# Antibody side-chain changes against a DUF1971 protein

The target is a DUF1971 domain-containing protein from Alphaproteobacteria.

Target sequence: MLNTFPNNLVRYSETSVFNEDTVPEGLQRNHKTKPGVWAKAVVTRGSIDYILEDTPEDVLRVDAGNFALIEPEVPHHVRVTGEVTFQLEFYRAQNT

Starting Fv, numbered sequentially along each chain: VH: EVKLEESGGGLVQPGGSMKLSCVASGFDFDYHFMNWVRQSPEKGLEWVAEIQSVDDQNVTYYAESVKGRFTISSDKSKRSVYLQMNNLRAEDTGIYFCSLRLSTDWYWGQGTLVTVSS VL: QAVVTQESALTTSPGETVTLTCRSSTGAIDFDNQPNWVQEKPDHLFTGLIGGTDKRVPGVPARFSGSLIGDKAALTITGAQTDDEAIYFCALLEPDTIVFGGGTKLTVL

Here is the predicted structure of the unmutated complex.
Amino acid sequence: MLNTFPNNLVRYSETSVFNEDTVPEGLQRNHKTKPGVWAKAVVTRGSIDYILEDTPEDVLRVDAGNFALIEPEVPHHVRVTGEVTFQLEFYRAQNT
Amino acid sequence: EVKLEESGGGLVQPGGSMKLSCVASGFDFDYHFMNWVRQSPEKGLEWVAEIQSVDDQNVTYYAESVKGRFTISSDKSKRSVYLQMNNLRAEDTGIYFCSLRLSTDWYWGQGTLVTVSS
Amino acid sequence: QAVVTQESALTTSPGETVTLTCRSSTGAIDFDNQPNWVQEKPDHLFTGLIGGTDKRVPGVPARFSGSLIGDKAALTITGAQTDDEAIYFCALLEPDTIVFGGGTKLTVL
């Protein structure tokens, strides 16, 4: 999905690092980022499932060393079924 | 321990200029998100400007109320962030705080008073 | 431009649990807003309490916690103490700006 991540994005924030016990329930329910806000769900141990609400049957398993790209305003949720370490990084356009 | 110390406040006439300084220590200054925030009785807390220093590039952001009049800058060799304020108005009166965003943590200085009055 | 709204004042008693809320005019508050909670005590002394929605700043007592409740960010004080009497501000990150709420004056009687 890197081909949809604009080259002019800069990281402006990130969450704390989550594990299977600390992942917020809000990330595991249908939600979306604000207009203009891109995100990466970056996995460093274990895995997460990344699920788009428009195509919930198409589960993307994201393993350690990889990330899910989160496009602005796209309804989605994360599902955690085992041990995991991951973090969200938030990005916006650098346009002045 | 993160420490932020502001200076440079005082009394100034409308239309005048003033430069605030913030000396920062206790974190890696090559990588910082530094802010000026002001407080007044009428408006409460108001974000003024942010400088983001990442990979030797600085990106600056300003509140609409100060765009074109204020300039935020930094000097790594002095571990300092500055706010140059020009064409000051009575509405700019307040206590100006230096604030650091470091990952999820926010740190605050003790503030410096700016009074714009004739 | 977003407007961030907080209760103007709340009263609690020592030992009680009290929850302060923060709402945005532009929509539901989420992790991409990175809600932050700051305490102001007399002589304009500001101390960061919670950042990134739910992370306590190092040294902040465990009775302070942050969360998202419905469309709002929340600061909960579990077992309030008289020292908690203060003004509490919510701050939200937007893509190119930072917005503060008006602050909640918490009285502990």

Every structure and outcome here comes from prediction, not from measurement.

## Round 1: VH Ser103Gly and VL Lys55His

In the starting design, our first reference, VH Ser103 in CDR-H3 grazes target Glu14, and VL Lys55 in CDR-L2 grazes target Ser16. Changing them to glycine and histidine gives a predicted gain, and this becomes the reference.

VL His55 rests against target Ser16, while VH Gly103 stays marginal. The benefit may come from a freer CDR-H3 backbone or from removing the lysine, so the new contact need not be the cause.

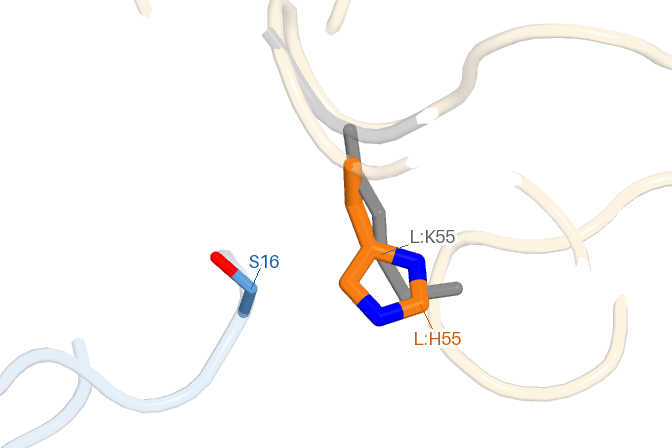
VL Lys55His beside target Ser16, with the old side chain gray, the new one orange and the target blue. The close-ups each come from a single predicted structure, whose polar contacts are dashed; the text follows the consensus of the predictions, so the two can differ.

## Round 2: VH Tyr31Phe and VL Asn33Gln

VH Tyr31 in CDR-H1 hydrogen-bonds to target Arg11, and VL Asn33 in CDR-L1 to target Lys34. One change removes a hydroxyl and the other lengthens an amide side chain.

The pair comes out far behind in the prediction and is dropped. No reliable binding geometry emerges. Either hydrogen bond might be disrupted, but the effects cannot be separated.

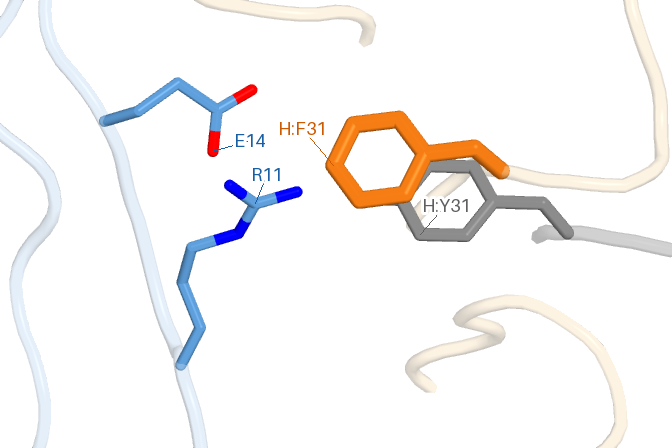
VH Tyr31Phe with target Arg11 and Glu14.

## Round 3: VL Asn33Phe and VL Pro95Tyr

Aromatic rings replace VL Asn33, the partner of target Lys34, and VL Pro95 in CDR-L3, which lies against target Arg92 and hydrogen-bonds to it through the backbone.

The predicted loss is large, so the reference stands. The complex is too uncertain to read, though phenylalanine cannot supply the amide's hydrogen bond and either ring could crowd the interface.

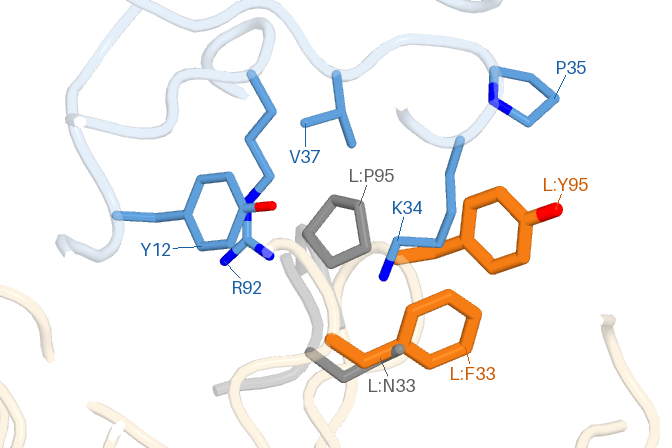
VL Pro95Tyr and Asn33Phe near target Tyr12, Lys34 and Arg92.

## Round 4: VL Pro95Ala

This change alone removes the proline ring that leans on target Arg92. It comes out behind in the prediction, and proline stays.

VL Ala95 keeps the backbone hydrogen bond but loses the packing. VH Tyr61 also loses its hydrogen bond to target Arg92, although VL Asp96 gains contact there. The ring probably helps seat the arginine.

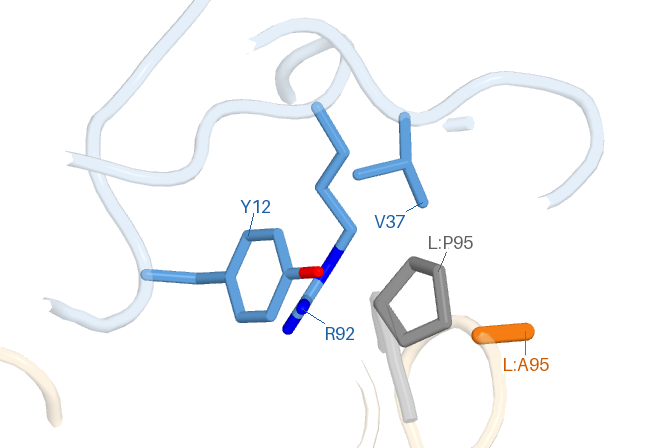
VL Pro95Ala with target Tyr12, Val37 and Arg92.

## Round 5: VH Phe33Val and VH Arg101Gln

Both residues being shortened engage target Tyr12: VH Phe33 in CDR-H1 sits against it, and VH Arg101 in CDR-H3 hydrogen-bonds to its backbone.

A large predicted loss follows, and neither change is kept. The antibody has no dependable placement, perhaps because the shorter side chains cannot reach this target strand.

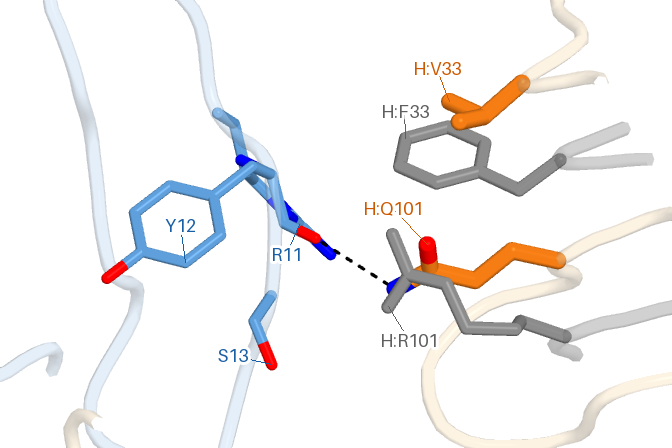
VH Arg101Gln and Phe33Val with target Arg11, Tyr12 and Ser13.

## Round 6: VH Thr104Val and VL Asp32Ser

VH Thr104 in CDR-H3 contacts target Thr15. VL Asp32 in CDR-L1 forms a salt bridge with target Lys34, hydrogen-bonds to that residue's backbone and touches target Phe90, while its own backbone bonds to target Tyr12.

The variant falls far behind in the prediction and is discarded, with no trustworthy complex. Losing the aspartate's charge is a plausible cause, though the threonine's hydroxyl disappears too.

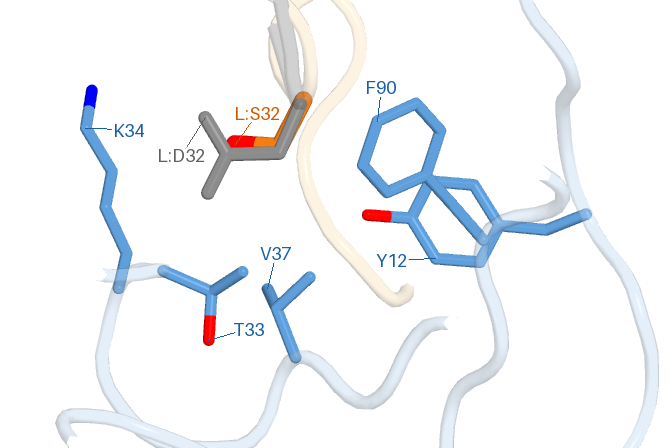
VL Asp32Ser among target Tyr12, Thr33, Lys34 and Phe90.

## Round 7: VL Phe31Ile

VL Phe31 in CDR-L1 lies across target Thr15, Pro24 and Leu27. Swapping in isoleucine brings a predicted gain and a new reference.

VL Ile31 contacts target Thr15 and Phe18. Elsewhere, VL Gln34 picks up target Phe90 and VL Pro95 picks up target Val37, while hydrogen bonds from VL Asp30 to target His31 and VL Asp32 to target Tyr12 disappear. A compact, branched side chain seems to suit this largely hydrophobic patch better than a flat ring.

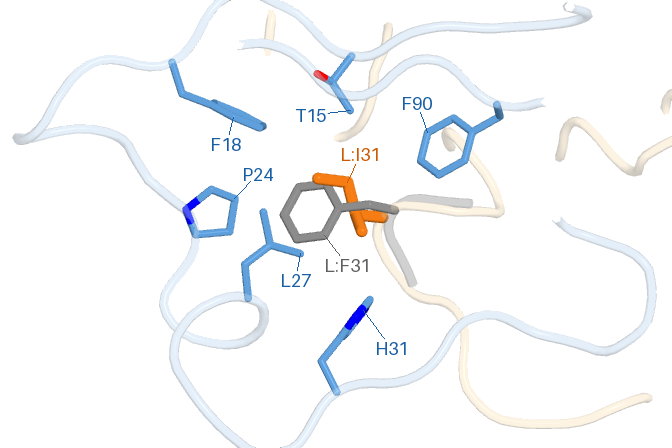
VL Phe31Ile among target Thr15, Phe18, Pro24 and Leu27.

## Round 8: VH Tyr31His with VL Ile31Arg, Asp32Tyr and Glu94Pro

VH Tyr31 hydrogen-bonds to target Arg11 and Glu14. VL Ile31 occupies the hydrophobic patch, VL Asp32 pairs with target Lys34, and VL Glu94 in CDR-L3 skims target Tyr12.

Changing them together produces a large predicted loss, and the reference holds. No convincing pose is available to explain it. Putting charge into the patch and removing the salt bridge are both suspects.

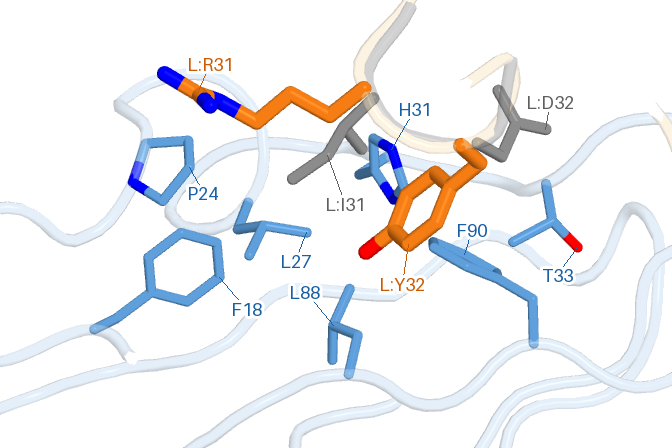
VL Asp32Tyr and Ile31Arg, laid onto the reference pose, near target Phe18, Leu27, Thr33 and Phe90.

## Round 9: VH Gln52Asn and Val54Glu with VL Asn33Asp and Leu93Ile

In CDR-H2, VH Gln52 touches target Tyr12 and VH Val54 has no consistent partner. VL Asn33 hydrogen-bonds to target Lys34, and VL Leu93 in CDR-L3 just reaches target Ser13. The combined changes come out ahead in the prediction, and all enter the reference.

VH Glu54 now forms a salt bridge with target Arg11, as do VL Asp33 with target Lys34 and the unchanged VL Asp96 with target Arg92. VL Ile93 meets target Tyr12, and VL Asp30 regains target His31. VH Asn52 only brushes target Arg11, which VH Tyr31 releases. Better charge pairing is a likely explanation, but no single change can claim the credit.

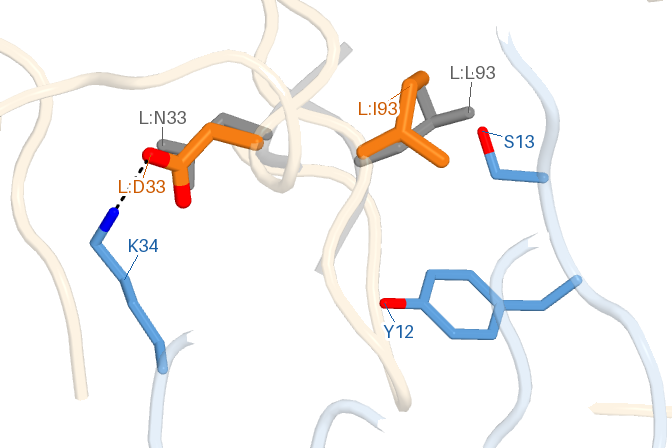
VL Asn33Asp and Leu93Ile with target Tyr12, Ser13 and Lys34.

## Round 10: VH Gly103Leu and Thr104Pro with VL Asp30Ser and Asp32Tyr

VH Gly103 grazes target Glu14, and VH Thr104 contacts target Thr15. In CDR-L1, VL Asp30 and Asp32 bond to target His31 and Lys34, respectively. The prediction puts the variant far behind, so nothing carries forward.

VL Tyr32 hydrogen-bonds to target His31 and His76, and VH Leu103 covers target Ser13 and Glu14. However, VH Pro104 and VL Ser30 disengage, and the salt bridges from VL positions 32 and 96 vanish. Broad new contact apparently fails to replace the lost interactions.

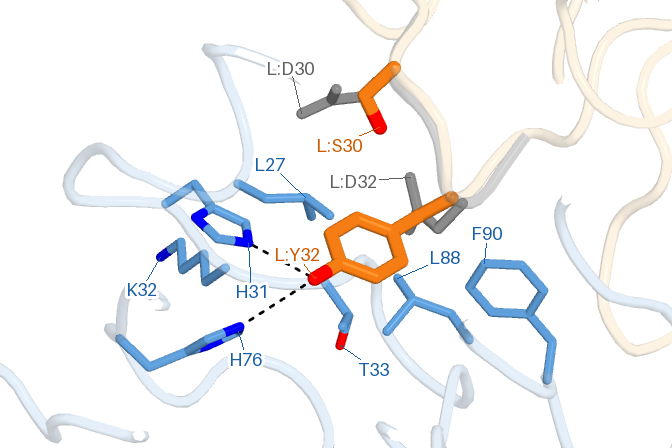
VL Asp32Tyr and Asp30Ser near target His31, Thr33, His76 and Phe90.

## Round 11: VL Gln34Gly

Glycine removes a CDR-L1 side chain that rests on target Thr15 and Phe90. The prediction is essentially level, and the reference keeps glutamine.

VL Gly34 makes no lasting contact, and VL Ile31 loses target Phe18 and Leu27. New packing of VH Thr104 with target Glu14 and VL Asp32 with target Lys34 may compensate.

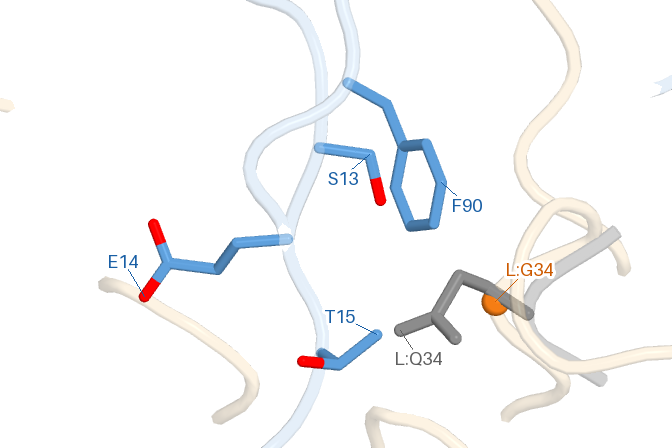
VL Gln34Gly with target Ser13, Glu14, Thr15 and Phe90.

## Round 12: VH Phe33Asn

A small amide replaces the ring lying against target Arg11 and Tyr12. The result is a predicted loss, and phenylalanine remains.

VH Asn33 hardly reaches target Tyr12, and VL Ile31 and Pro95 lose some packing. A new salt bridge from VH Glu50 to target Arg92 does not make up the difference, suggesting that the ring's broad surface matters.

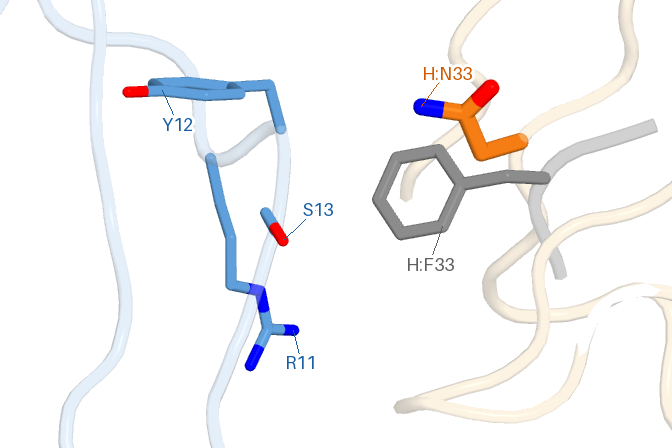
VH Phe33Asn with target Arg11, Tyr12 and Ser13.

## Round 13: VH Phe33Trp and Val59Tyr with VL Ile31Val and Asp96Asn

VH Phe33 covers target Arg11 and Tyr12, while VH Val59 in CDR-H2 skims target Arg92 and Gln94. VL Ile31 contacts target Thr15, Phe18 and Leu27, and VL Asp96 in CDR-L3 pairs with target Arg92. The changes amount to a predicted near tie, leaving the reference in place.

VH Trp33 spans target Arg11 through Glu14 and hydrogen-bonds to that arginine's backbone. VH Tyr59 meets target Val10 and Gln94. Meanwhile, VL Val31 shifts to target Pro24 and VL Asn96 gives up the salt bridge. Gains in VH may cancel losses in VL.

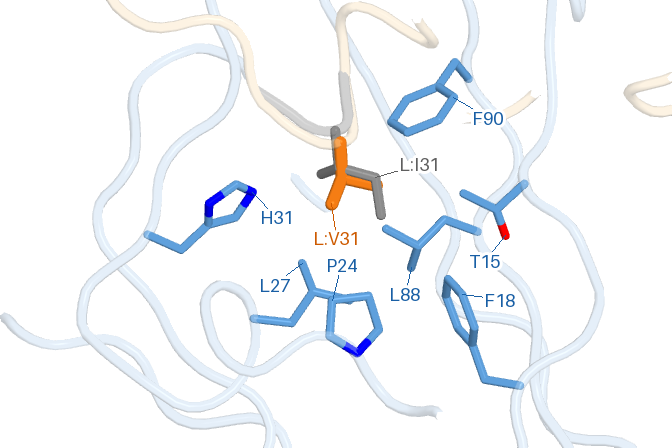
VL Ile31Val among target Thr15, Phe18, Pro24 and Leu27.

## Round 14: VH Phe33Ile and Val59Lys with VL Asp30Thr and Asp32Asn

The VH changes replace the ring on target Arg11 and Tyr12 and the valine near target Arg92. The VL changes neutralize the partners of target His31 and Lys34.

This set is dropped after a large predicted loss. Its placement is unresolved, but losing aromatic packing while making the antibody more positive plausibly works against it at these basic residues.

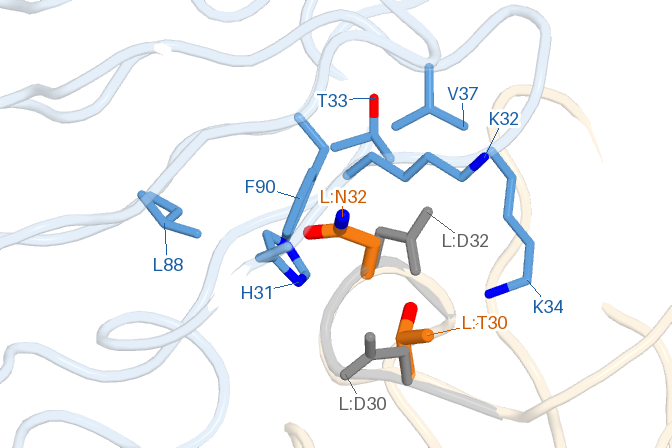
VL Asp32Asn and Asp30Thr, laid onto the reference pose, near target His31, Thr33 and Lys34.

## Round 15: VH Gly103Lys and VL Asp32Pro

VH Gly103 sits at the fringe of target Glu14, while VL Asp32 bonds to target Lys34 and touches target Thr33 and Phe90. With lysine and proline, the design comes out behind in the prediction and is set aside.

VH Lys103 lies against target Glu14 without a salt bridge. VL Pro32 contacts target His31 and Phe90, but the bonds to target Lys34 from this position and from the VL Ala28 backbone are gone, which probably contributes.

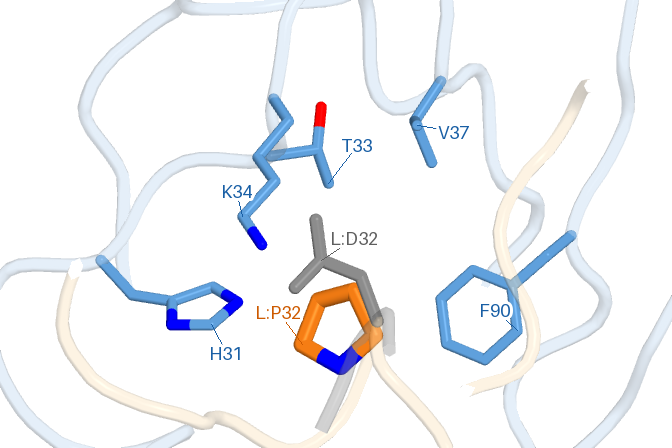
VL Asp32Pro with target His31, Thr33, Lys34 and Phe90.

## Round 16: VL His55Ser

Serine replaces the CDR-L2 histidine resting on target Ser16. The prediction is about unchanged, and histidine stays. VL Ser55 makes only glancing contact, so close packing here appears dispensable.

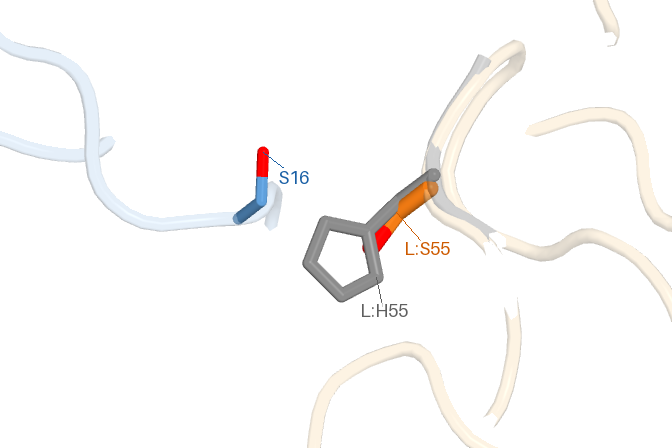
VL His55Ser beside target Ser16.

## The resulting design

The best design is the reference from round 9, far ahead of the start in the prediction and with a confidently modelled interface. It carries VH Gln52Asn, Val54Glu and Ser103Gly, plus VL Phe31Ile, Asn33Asp, Lys55His and Leu93Ile.

Final sequence: VH: EVKLEESGGGLVQPGGSMKLSCVASGFDFDYHFMNWVRQSPEKGLEWVAEINSEDDQNVTYYAESVKGRFTISSDKSKRSVYLQMNNLRAEDTGIYFCSLRLGTDWYWGQGTLVTVSS VL: QAVVTQESALTTSPGETVTLTCRSSTGAIDIDDQPNWVQEKPDHLFTGLIGGTDHRVPGVPARFSGSLIGDKAALTITGAQTDDEAIYFCALIEPDTIVFGGGTKLTVL

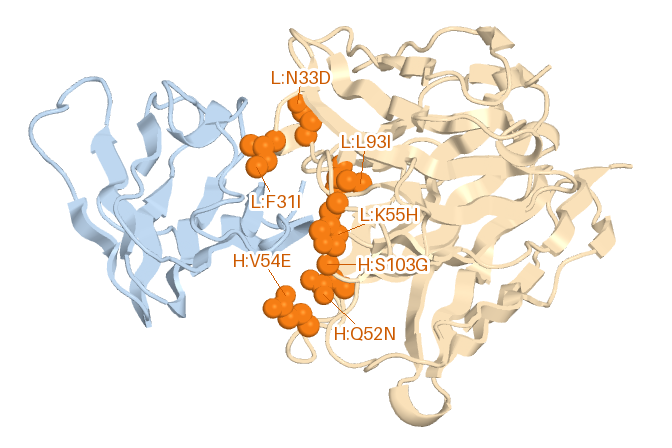
The final complex, with the target pale blue, the antibody pale orange and side chains that differ from the start as orange spheres.

## What this target wants

The predictions favor acids facing the target's basic residues: VL Asp32 and Asp33 at target Lys34, VH Glu54 at target Arg11, and VL Asp96 at target Arg92. Every variant replacing VL Asp32 falls behind, although each also carries other changes.

Single changes support isoleucine at VL 31 for the patch around target Phe18, proline at VL 95 against target Arg92, and an aromatic ring at VH 33 over target Arg11 and Tyr12. Evidence for VH Arg101 and VL Ile93, both at target Tyr12, comes only from combinations. VL 34 and 55 tolerate smaller residues.

The predictions argue against neutralizing VL Asp32, shrinking VH Phe33 or removing the VL Pro95 ring and, less directly, against enlarging VL 33 or putting charge at VL 31. Extra contact alone is no guarantee of a predicted gain when it costs existing charge pairs.